The target is a DUF1330 domain-containing protein from Microbulbifer.

Target sequence: MIYLFMHAEVEDFNRWQEILTDFKPILNQMGATKTSIYQEIGSPNNITVIHEFPSKEKAEAFVNSSELHKARKKAGVIGAPRVWFTEKL

Starting antibody Fv, numbered sequentially along each chain: VH: QVQLQQSGPEDVKPGASVKISCKASGYTITLYEDFWNWVKQSPGKGLEWLAHIDDEGYSSYNPSLKSRATLTVDKSSSTVYLELRSLTSEDSSVYYCAREIYLSGDETIPYWGQGTTVTVSS VL: DIVMTQTPSSLPVSLGDQASISCRSSQSLGSSSGIAFLEWYLQKPGQSPKLLIYKASNRASGVPDRFSGSGSGTDFTLKISRVEAEDLGIYYCFQDGLSTNTFGAGTKLELK

Structure prediction before any mutation:
């Protein structure tokens, strides 16, 4: 199981959350099995997301997808997110 | 084929506002909602991206606009509007609308309007 | 915001020359092995810009194969294998990444 971490600042959390909800069918189609969302205390527009994927190949395909690219634009993600792949110990 | 037609030239005084329109016509096939973009070009200068908006009204703006711009979309007429407020001579430019289309995730087919000249003079 | 730096600002050529234009971003435009959402445009005098390259290396429909794009991360290059008269004008790189987008300052391709 691969855990894809993504950290970003967004223009507005409620907008971002609406777009994430609408994006879930595409996210599942790309192989994500679980998504966990963390909002920074005192900085509500700083978000960390963990997506679980069955393989690194699927996680990389998701990160590089045009679907995610367009979703980030619609969701108001500011700048390039920090992205890294992990394994659970 | 998509065609973008912009409103005509504007001559205005400093401190005024302008509202520029961009109307799409023709046939479009997309997998995702298209984004409308506005791009500024000052005389003898390069291109500057200003803002984009989708058909649902989700928009983002270049911080350089300092909240002086508002994009709106009228879905029934396939028209996007750029309103610029508190104009100065530095806003004298050609303003382009452009529409990006994503097909199957792989191709962008941008369509550009003819440009709208805004002249701000005292 | 992501800053896009183009070099050179002016590129004098003779017809038939190879030309190479560089674009560098202040931040990586993709993951370490990923696709960069970087585009190249040509603007001829009195015309709207025209898309040449998308996703760093893909030619847009109708663009001649003498145009090629390459690069990843922060460093990108547009090459023209044999410059023709219709290629003269100003070239812009453009990052189409996130909530805000950025053009490079432009490179003028002109005759010596």
């Amino acid at each position: 199981m691969i855990y894809l971490f993504m950290h970003a600042e967004v223009e507005d959390f409620n907008r971002w959350q609406e777009i994430l909800t609408d994006f879930k069918p595409i996210l599942n189609q790309m192989g994500a099995t679980k998504t966990s969302i963390y909002q920074e205390i005192g900085s509500p527009n700083n978000i960390t997301v963990i997506h679980e994927f069955p393989s690194k190949e699927k996680a990389e395909a998701f990160v590089n997808s045009s679907e995610l690219h367009k979703a980030r634009k619609k969701a108001g993600v500011i700048g390039a997110p920090r992205v890294w792949f992990t394994e659970k110990l | 084929q998509v065609q973008l037609q912009q409103s005509g030239p504007e001559d205005v005084k400093p401190g005024a506002s302008v509202k520029i329109s961009c109307k799409a016509s023709g046939y479009t096939i997309t997998l995702y909602e298209d984004f409308w973009n506005w791009v500024k070009q000052s005389p003898g200068k390069g291109l500057e991206w200003l803002a984009h908006i989708d058909d649902e009204g989700y928009s983002s703006y270049n911080p350089s606009l300092k909240s002086r711009a508002t994009l709106t979309v009228d879905k029934s007429s396939s028209t996007v509007y750029l309103e610029l407020r508190s104009l100065t001579s530095e806003d004298s430019s050609v303003y382009y609308c452009a529409r990006e289309i994503y097909l199957s995730g792989d191709e962008t087919i941008p369509y550009w309007g003819q440009g709208t000249t805004v002249t701000v003079s005292s | 915001d992501i800053v896009m730096t183009q070099t050179p600002s002016s590129l004098p050529v003779s017809l038939g020359d190879q030309a190479s234009i560089s674009c560098r971003s202040s931040q990586s435009l993709g993951s370490s092995s990923g696709i960069a959402f970087l585009e190249w445009y040509l603007q001829k005098p009195g015309q709207s810009p025209k898309l040449l390259i998308y996703k760093a290396s893909n030619r847009a429909s109708g663009v001649p194969d003498r145009f090629s794009g390459s690069g990843s991360g922060t460093d990108f290059t547009l090459k023209i294998s044999r410059v023709e008269a219709e290629d003269l004008g100003i070239y812009y790189c453009f990052q189409d990444g996130l909530s805000t987008n950025t053009f490079g300052a432009g490179t003028k391709l002109e005759l010596k």

Nothing here has been measured: every structure and every effect on binding is a prediction.

The first mutant combines VH Phe35Tyr, VL Phe37Thr and VL Ser99Leu. VH Phe35 in CDR-H1 rests on target Lys73 and Lys74, VL Phe37 in CDR-L1 lies against target His69, and VL Ser99 in CDR-L3 hydrogen-bonds to target Glu11 and the Val77 backbone. Predicted affinity falls sharply. No reliable binding arrangement emerges, so the damage cannot be traced to one change.

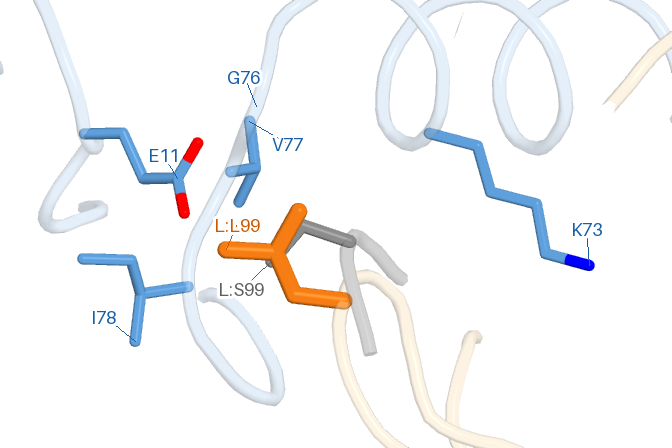
VL Ser99Leu near target Glu11, Gly76 and Val77, with the old side chain gray, the new one orange and the target blue. The close-ups each come from a single predicted structure, whose polar contacts are dashed; the text follows the consensus of the predictions, so the two can differ.

VH Phe35Tyr is next joined by VH Gly105Asp and VL Ile35Pro. The backbones of the glycine, in CDR-H3, and the isoleucine, in CDR-L1, hydrogen-bond to target Ser66 and Asn64 respectively. This mutant is predicted to bind worse. The tyrosine bonds to the backbone of target Lys70 and Lys74, but the proline, lacking an amide hydrogen, keeps only packing. The aspartate reaches target Ser66 at the probable cost of repulsion from nearby Glu67.

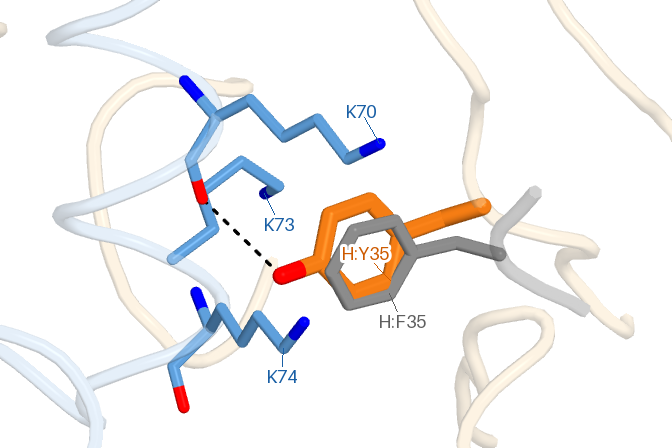
VH Phe35Tyr with target Lys70, Lys73 and Lys74.

Another mutant carries VH Tyr32Asp, VH Tyr58Asp and VL Gly34Ser. VH Tyr32 has no consistent contact and VL Gly34 only grazes target Asn64, whereas VH Tyr58 in CDR-H2 lies across target Arg15, Ile19 and Lys74 and hydrogen-bonds to Glu18. Predicted affinity drops steeply. VH Asp58 hardly reaches target Arg15, and the neighboring VH Ser59 and Ser60 each lose a hydrogen bond. Removing the ring is the likeliest cause, though it is not tested alone.

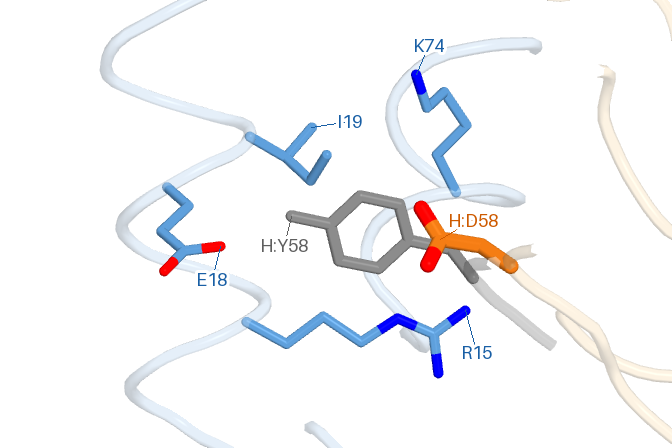
VH Tyr58Asp with target Arg15, Glu18, Ile19 and Lys74.

VH Tyr32Asp then accompanies VH Tyr58His and VH Gly105Asn, altering the same tyrosine and the glycine bonded to target Ser66. Predicted affinity is essentially unchanged. The histidine still covers target Arg15 and Ile19, and although the asparagine makes no lasting contact, VH Asp106 takes over the bond to Ser66. A flat ring at VH 58 may preserve much of what matters.

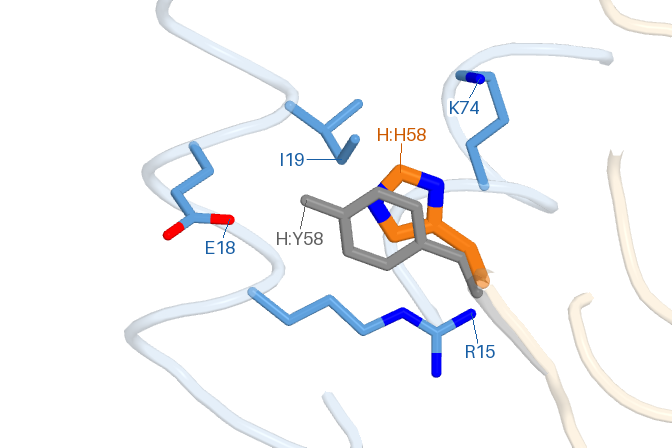
VH Tyr58His with target Arg15, Glu18, Ile19 and Lys74.

VH Glu56Leu replaces a CDR-H2 residue that forms a salt bridge with target Lys74. It is predicted to impair binding. The leucine finds target Ile19, but the antibody shifts, and VH Tyr58 loses its packing against Lys74. The new hydrophobic contact apparently cannot replace the charge pair.

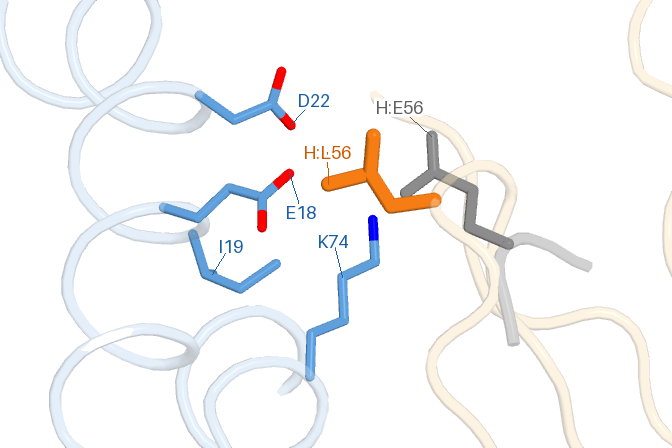
VH Glu56Leu with target Glu18, Ile19, Asp22 and Lys74.

VL Leu98Tyr alters a CDR-L3 side chain lying against target Arg72 and the loop residues Gly79, Ala80 and Pro81. The mutant performs about like the parent sequence in silico. The ring covers the loop but not Arg72, while VH Glu100 loses its salt bridge to target Lys73 and two hydrogen bonds to Ser66 disappear. The ring seems to fit without a net gain.

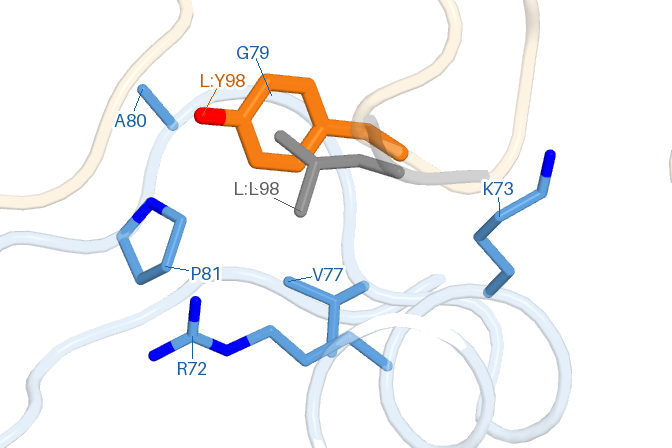
VL Leu98Tyr with target Arg72, Gly79, Ala80 and Pro81.

VH Tyr32Phe, Ser60Pro and Gly105Gln come together. The tyrosine has no regular partner, the CDR-H2 serine hydrogen-bonds to target Glu11 and Arg15, and the glycine bonds to target Ser66. Predicted affinity decreases. The phenylalanine settles against target Ile26, Lys70, Ala71 and Lys74, but the proline and glutamine hold nothing, and the shifted antibody loses the VH Glu56 salt bridge. The polar losses probably outweigh the added packing.

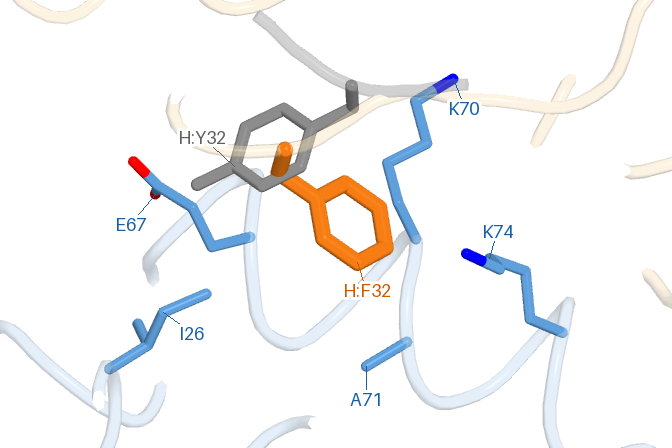
VH Tyr32Phe with target Ile26, Lys70, Ala71 and Lys74.

VL Ser28Tyr enlarges a CDR-L1 residue that only brushes target Ala80. This mutant underperforms in silico. The tyrosine is just as peripheral, and the contacts offer no explanation.

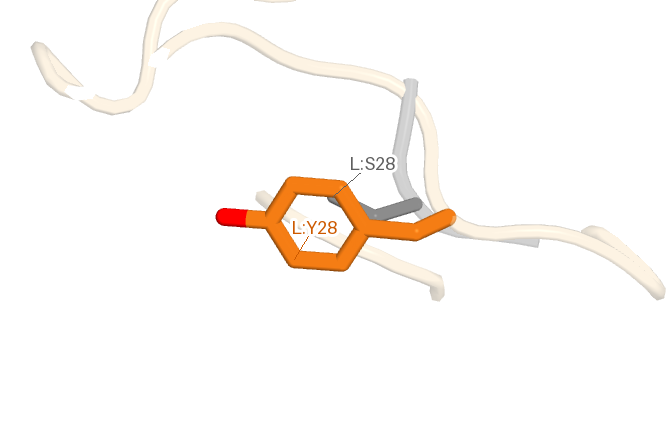
VL Ser28Tyr, with the old binder superposed on the new pose and no target residue near enough to draw.

On its own, VH Phe35Tyr adds a hydroxyl to the ring resting on target Lys73 and Lys74. Predicted affinity falls. The tyrosine again bonds to the backbone of target Lys70 and Lys74, while the VH Glu100 salt bridge and the VH Gly105 hydrogen bond vanish. Those also went with VL Leu98Tyr at no net cost, so the penalty may instead come from fitting a polar group into a snug site.

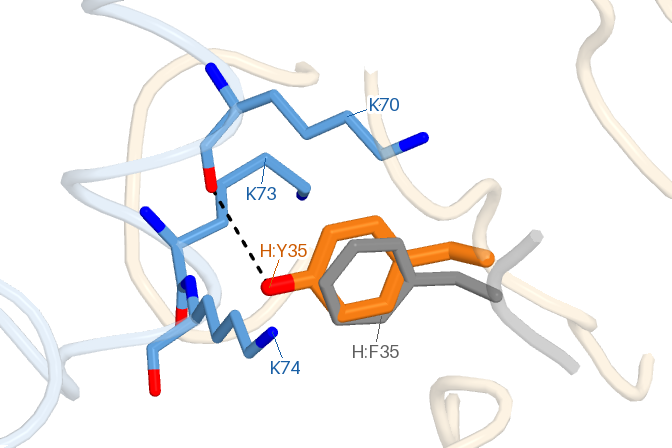
VH Phe35Tyr with target Lys70, Lys73 and Lys74.

The next mutant brings together VH Tyr32Ser, VL Ser33Asn and VL Phe37Trp. The tyrosine has no stable contact, the CDR-L1 serine skims target Glu60 and Asn64, and the phenylalanine lies on target His69. The combination is predicted to improve binding and becomes the parent sequence. The tryptophan spans target Ser66 as well as His69, while the other two new residues contribute little contact. Broader aromatic coverage of this helix is a plausible reason, but the three changes are not separated.

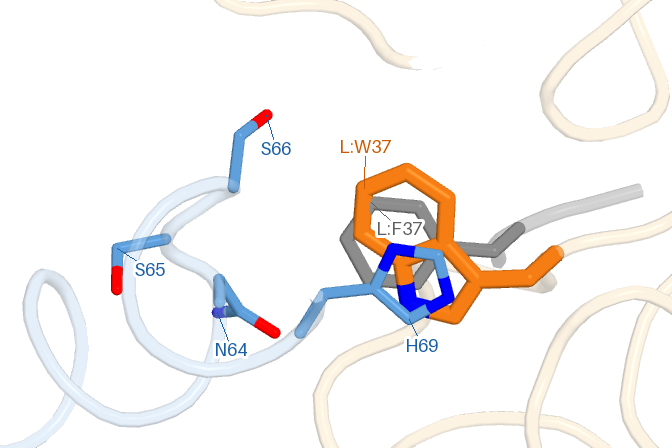
VL Phe37Trp with target Asn64, Ser66 and His69.

VL Asn33Lys changes the newly installed asparagine, which lightly touches target Glu60, Asn64 and Phe85. The mutant is predicted to bind worse. The antibody repositions, the lysine makes only glancing contact with target Glu18, and VH Ser60 lets go of target Arg15. The cost may lie in that movement, whose cause is unclear.

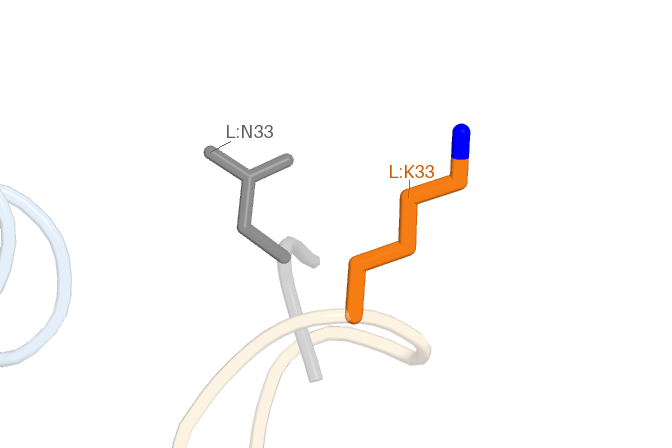
VL Asn33Lys, with the old binder superposed on the new pose and no target residue near enough to draw.

VH Tyr58Glu, VH Gly105Asp and VL Ser99Thr involve the ring over target Arg15 and Ile19, the glycine beside target Ser66 and the serine bonded to target Glu11 and Val77. Predicted affinity decreases greatly. Neither acid finds a steady partner, the threonine keeps just one bond to the Val77 backbone, and the VH Glu56 salt bridge breaks. Weakening both the CDR-H2 and CDR-L3 contacts probably accounts for the size of the loss.

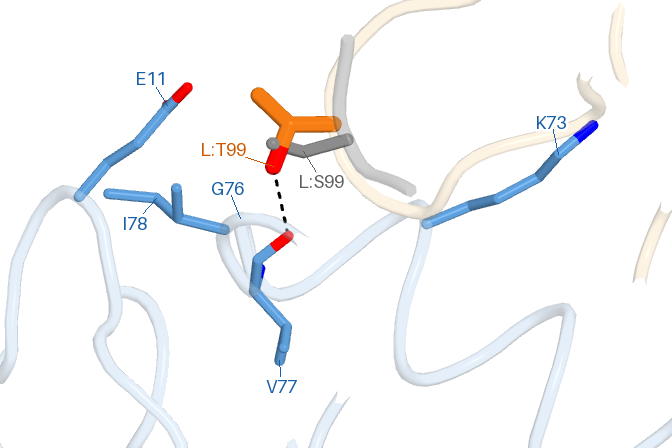
VL Ser99Thr with target Glu11, Gly76 and Val77.

VH Tyr58Ile, Ser59Tyr and Gly105Ala alter that same ring and two residues whose backbones bond to target Arg15 and Ser66 respectively. The mutant underperforms in silico. The alanine keeps hold of Ser66, but the isoleucine touches only target Lys74 and the new tyrosine scarcely meets Arg15. A branched aliphatic side chain seems a poor substitute for a ring at VH 58, although the other changes may contribute.

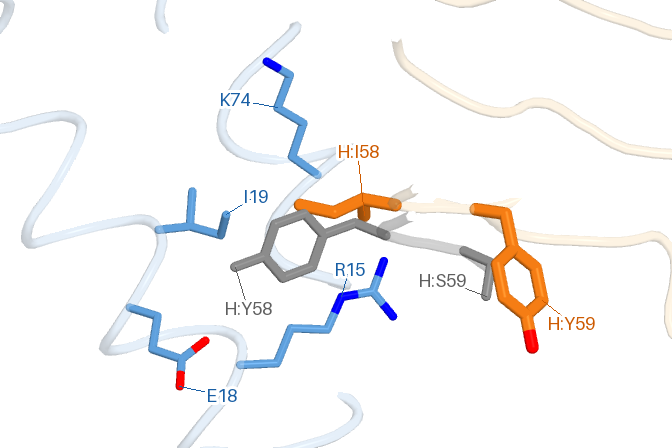
VH Tyr58Ile and Ser59Tyr with target Arg15, Glu18, Ile19 and Lys74.

VH Asp54Leu replaces another CDR-H2 acid, which in the current parent sequence forms a salt bridge with target Lys74. Predicted affinity falls. The leucine packs against the lysine and VH Glu33 picks up a salt bridge to it, but VH His52 leaves target Lys73. As at VH 56, a carboxylate appears to suit Lys74 better than a hydrocarbon does.

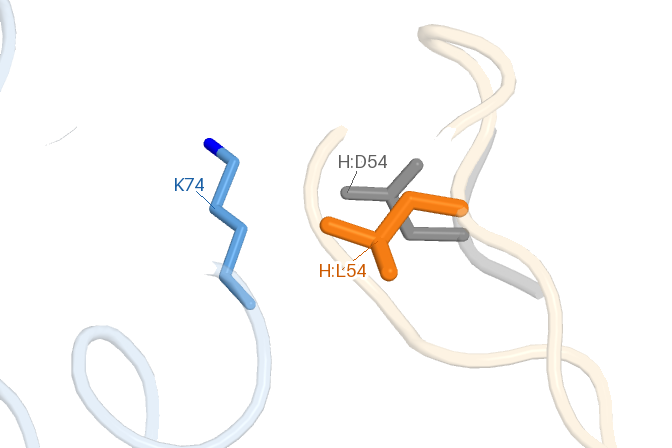
VH Asp54Leu with target Lys74.

VH Phe35Tyr returns with VH Ser60Glu and VL Asp96Gln. The phenylalanine rests on target Lys73 and Lys74, the serine bonds to Glu11 and Arg15, and the CDR-L3 aspartate pairs with Lys73 and makes a backbone bond to His69. This mutant is predicted to bind much worse. The glutamate gains a salt bridge to target Arg15, but the glutamine offers only backbone bonds, the tyrosine packs against Lys70 alone, and VH Glu56 releases Lys74. Loosening the grip on both lysines likely dominates.

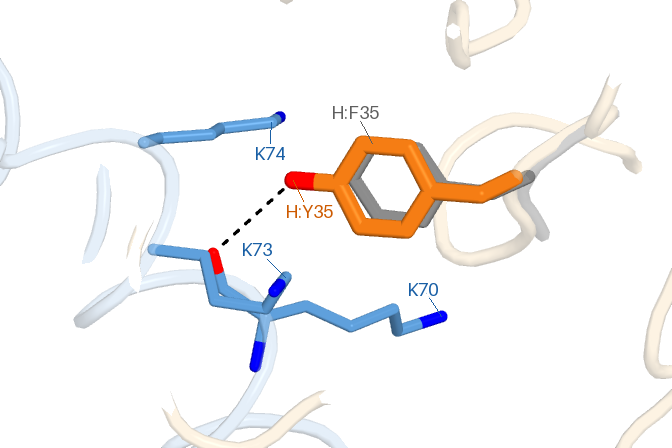
VH Phe35Tyr with target Lys70, Lys73 and Lys74, the old binder superposed on the new pose.

VH Glu56Lys, Ser60Thr and Asp106Phe replace the glutamate paired with target Lys74, the serine bonded to Glu11 and Arg15, and a CDR-H3 aspartate that grazes Ser66. They are predicted to impair binding severely. The new lysine pairs with target Asp22 instead, the threonine loses both hydrogen bonds, and the phenylalanine finds no lasting contact. Charge reversal beside target Lys74 and the lost serine bonds are both plausible causes.

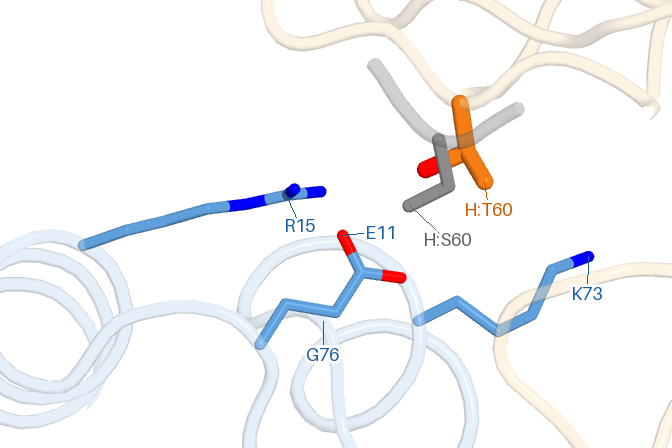
VH Ser60Thr with target Glu11 and Arg15.

VL Leu98Tyr is tried on the current parent sequence, in which the leucine packs only against target Gly79. Predicted affinity rises, and the change is carried forward. The ring covers target Gly79, Ala80 and Pro81, and both its backbone and VL Asn101 hydrogen-bond to target Lys73. The tyrosine probably helps here because it restores loop packing that the leucine still supplied in the starting antibody.

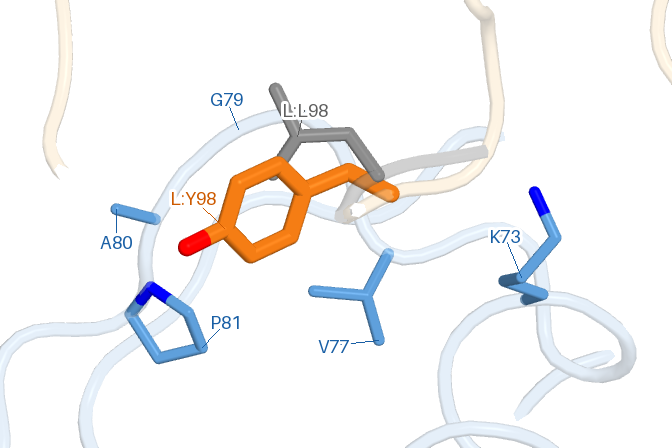
VL Leu98Tyr with target Lys73, Gly79, Ala80 and Pro81.

VL Ser99Pro changes the adjacent serine, which touches target Gly76 and bonds to Glu11 and Val77, in part backbone to backbone. Predicted affinity plummets. The proline packs against target Glu11 and Gly76 through Ile78 but makes no hydrogen bonds, and CDR-H2 loses contacts with Glu11 and Arg15. With neither a hydroxyl nor an amide hydrogen, proline presumably cannot anchor this loop.

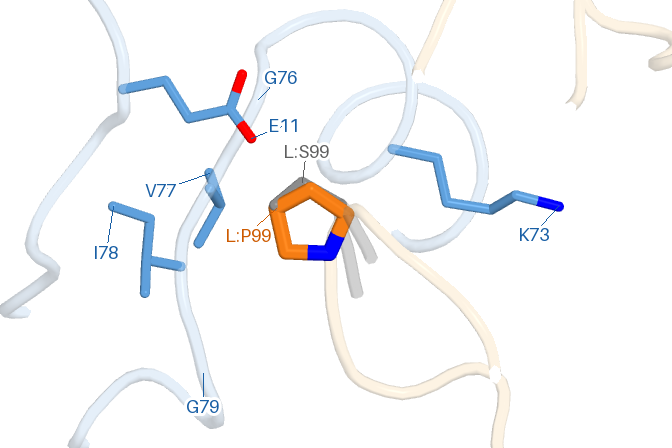
VL Ser99Pro with target Glu11, Gly76, Val77 and Ile78.

The best design carries VH Tyr32Ser and VL Ser33Asn, Phe37Trp and Leu98Tyr. It is predicted to bind far better than the starting antibody, with a confidently modelled interface.

Final sequence: VH: QVQLQQSGPEDVKPGASVKISCKASGYTITLSEDFWNWVKQSPGKGLEWLAHIDDEGYSSYNPSLKSRATLTVDKSSSTVYLELRSLTSEDSSVYYCAREIYLSGDETIPYWGQGTTVTVSS VL: DIVMTQTPSSLPVSLGDQASISCRSSQSLGSSNGIAWLEWYLQKPGQSPKLLIYKASNRASGVPDRFSGSGSGTDFTLKISRVEAEDLGIYYCFQDGYSTNTFGAGTKLELK

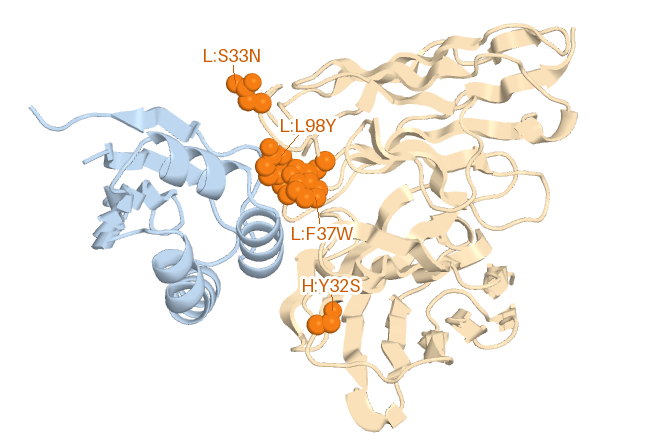
The final complex, with the target pale blue, the binder pale orange and side chains that differ from the start as orange spheres.

The predictions favor a binder that surrounds target Lys73 and Lys74 with acids at VH 54, VH 56 and VL 96 and lays a phenylalanine against them at VH 35. They favor rings on three further surfaces: tyrosine, or possibly histidine, at VH 58 over target Arg15 and Ile19; tryptophan at VL 37 over Ser66 and His69, though it was tested only with other changes; and, in that background, tyrosine at VL 98 over Gly79 to Pro81. Small hydrogen-bonding serines suit VH 60 and VL 99, facing target Glu11 and, respectively, Arg15 and the Val77 backbone.

The predictions argue against trading the CDR-H2 acids for leucine, adding a hydroxyl at VH 35, putting an acid at VH 58 or proline at VL 99, and introducing tyrosine at VL 28 or lysine at VL 33 on the rim. A new contact rarely seems to pay when it displaces the existing polar network.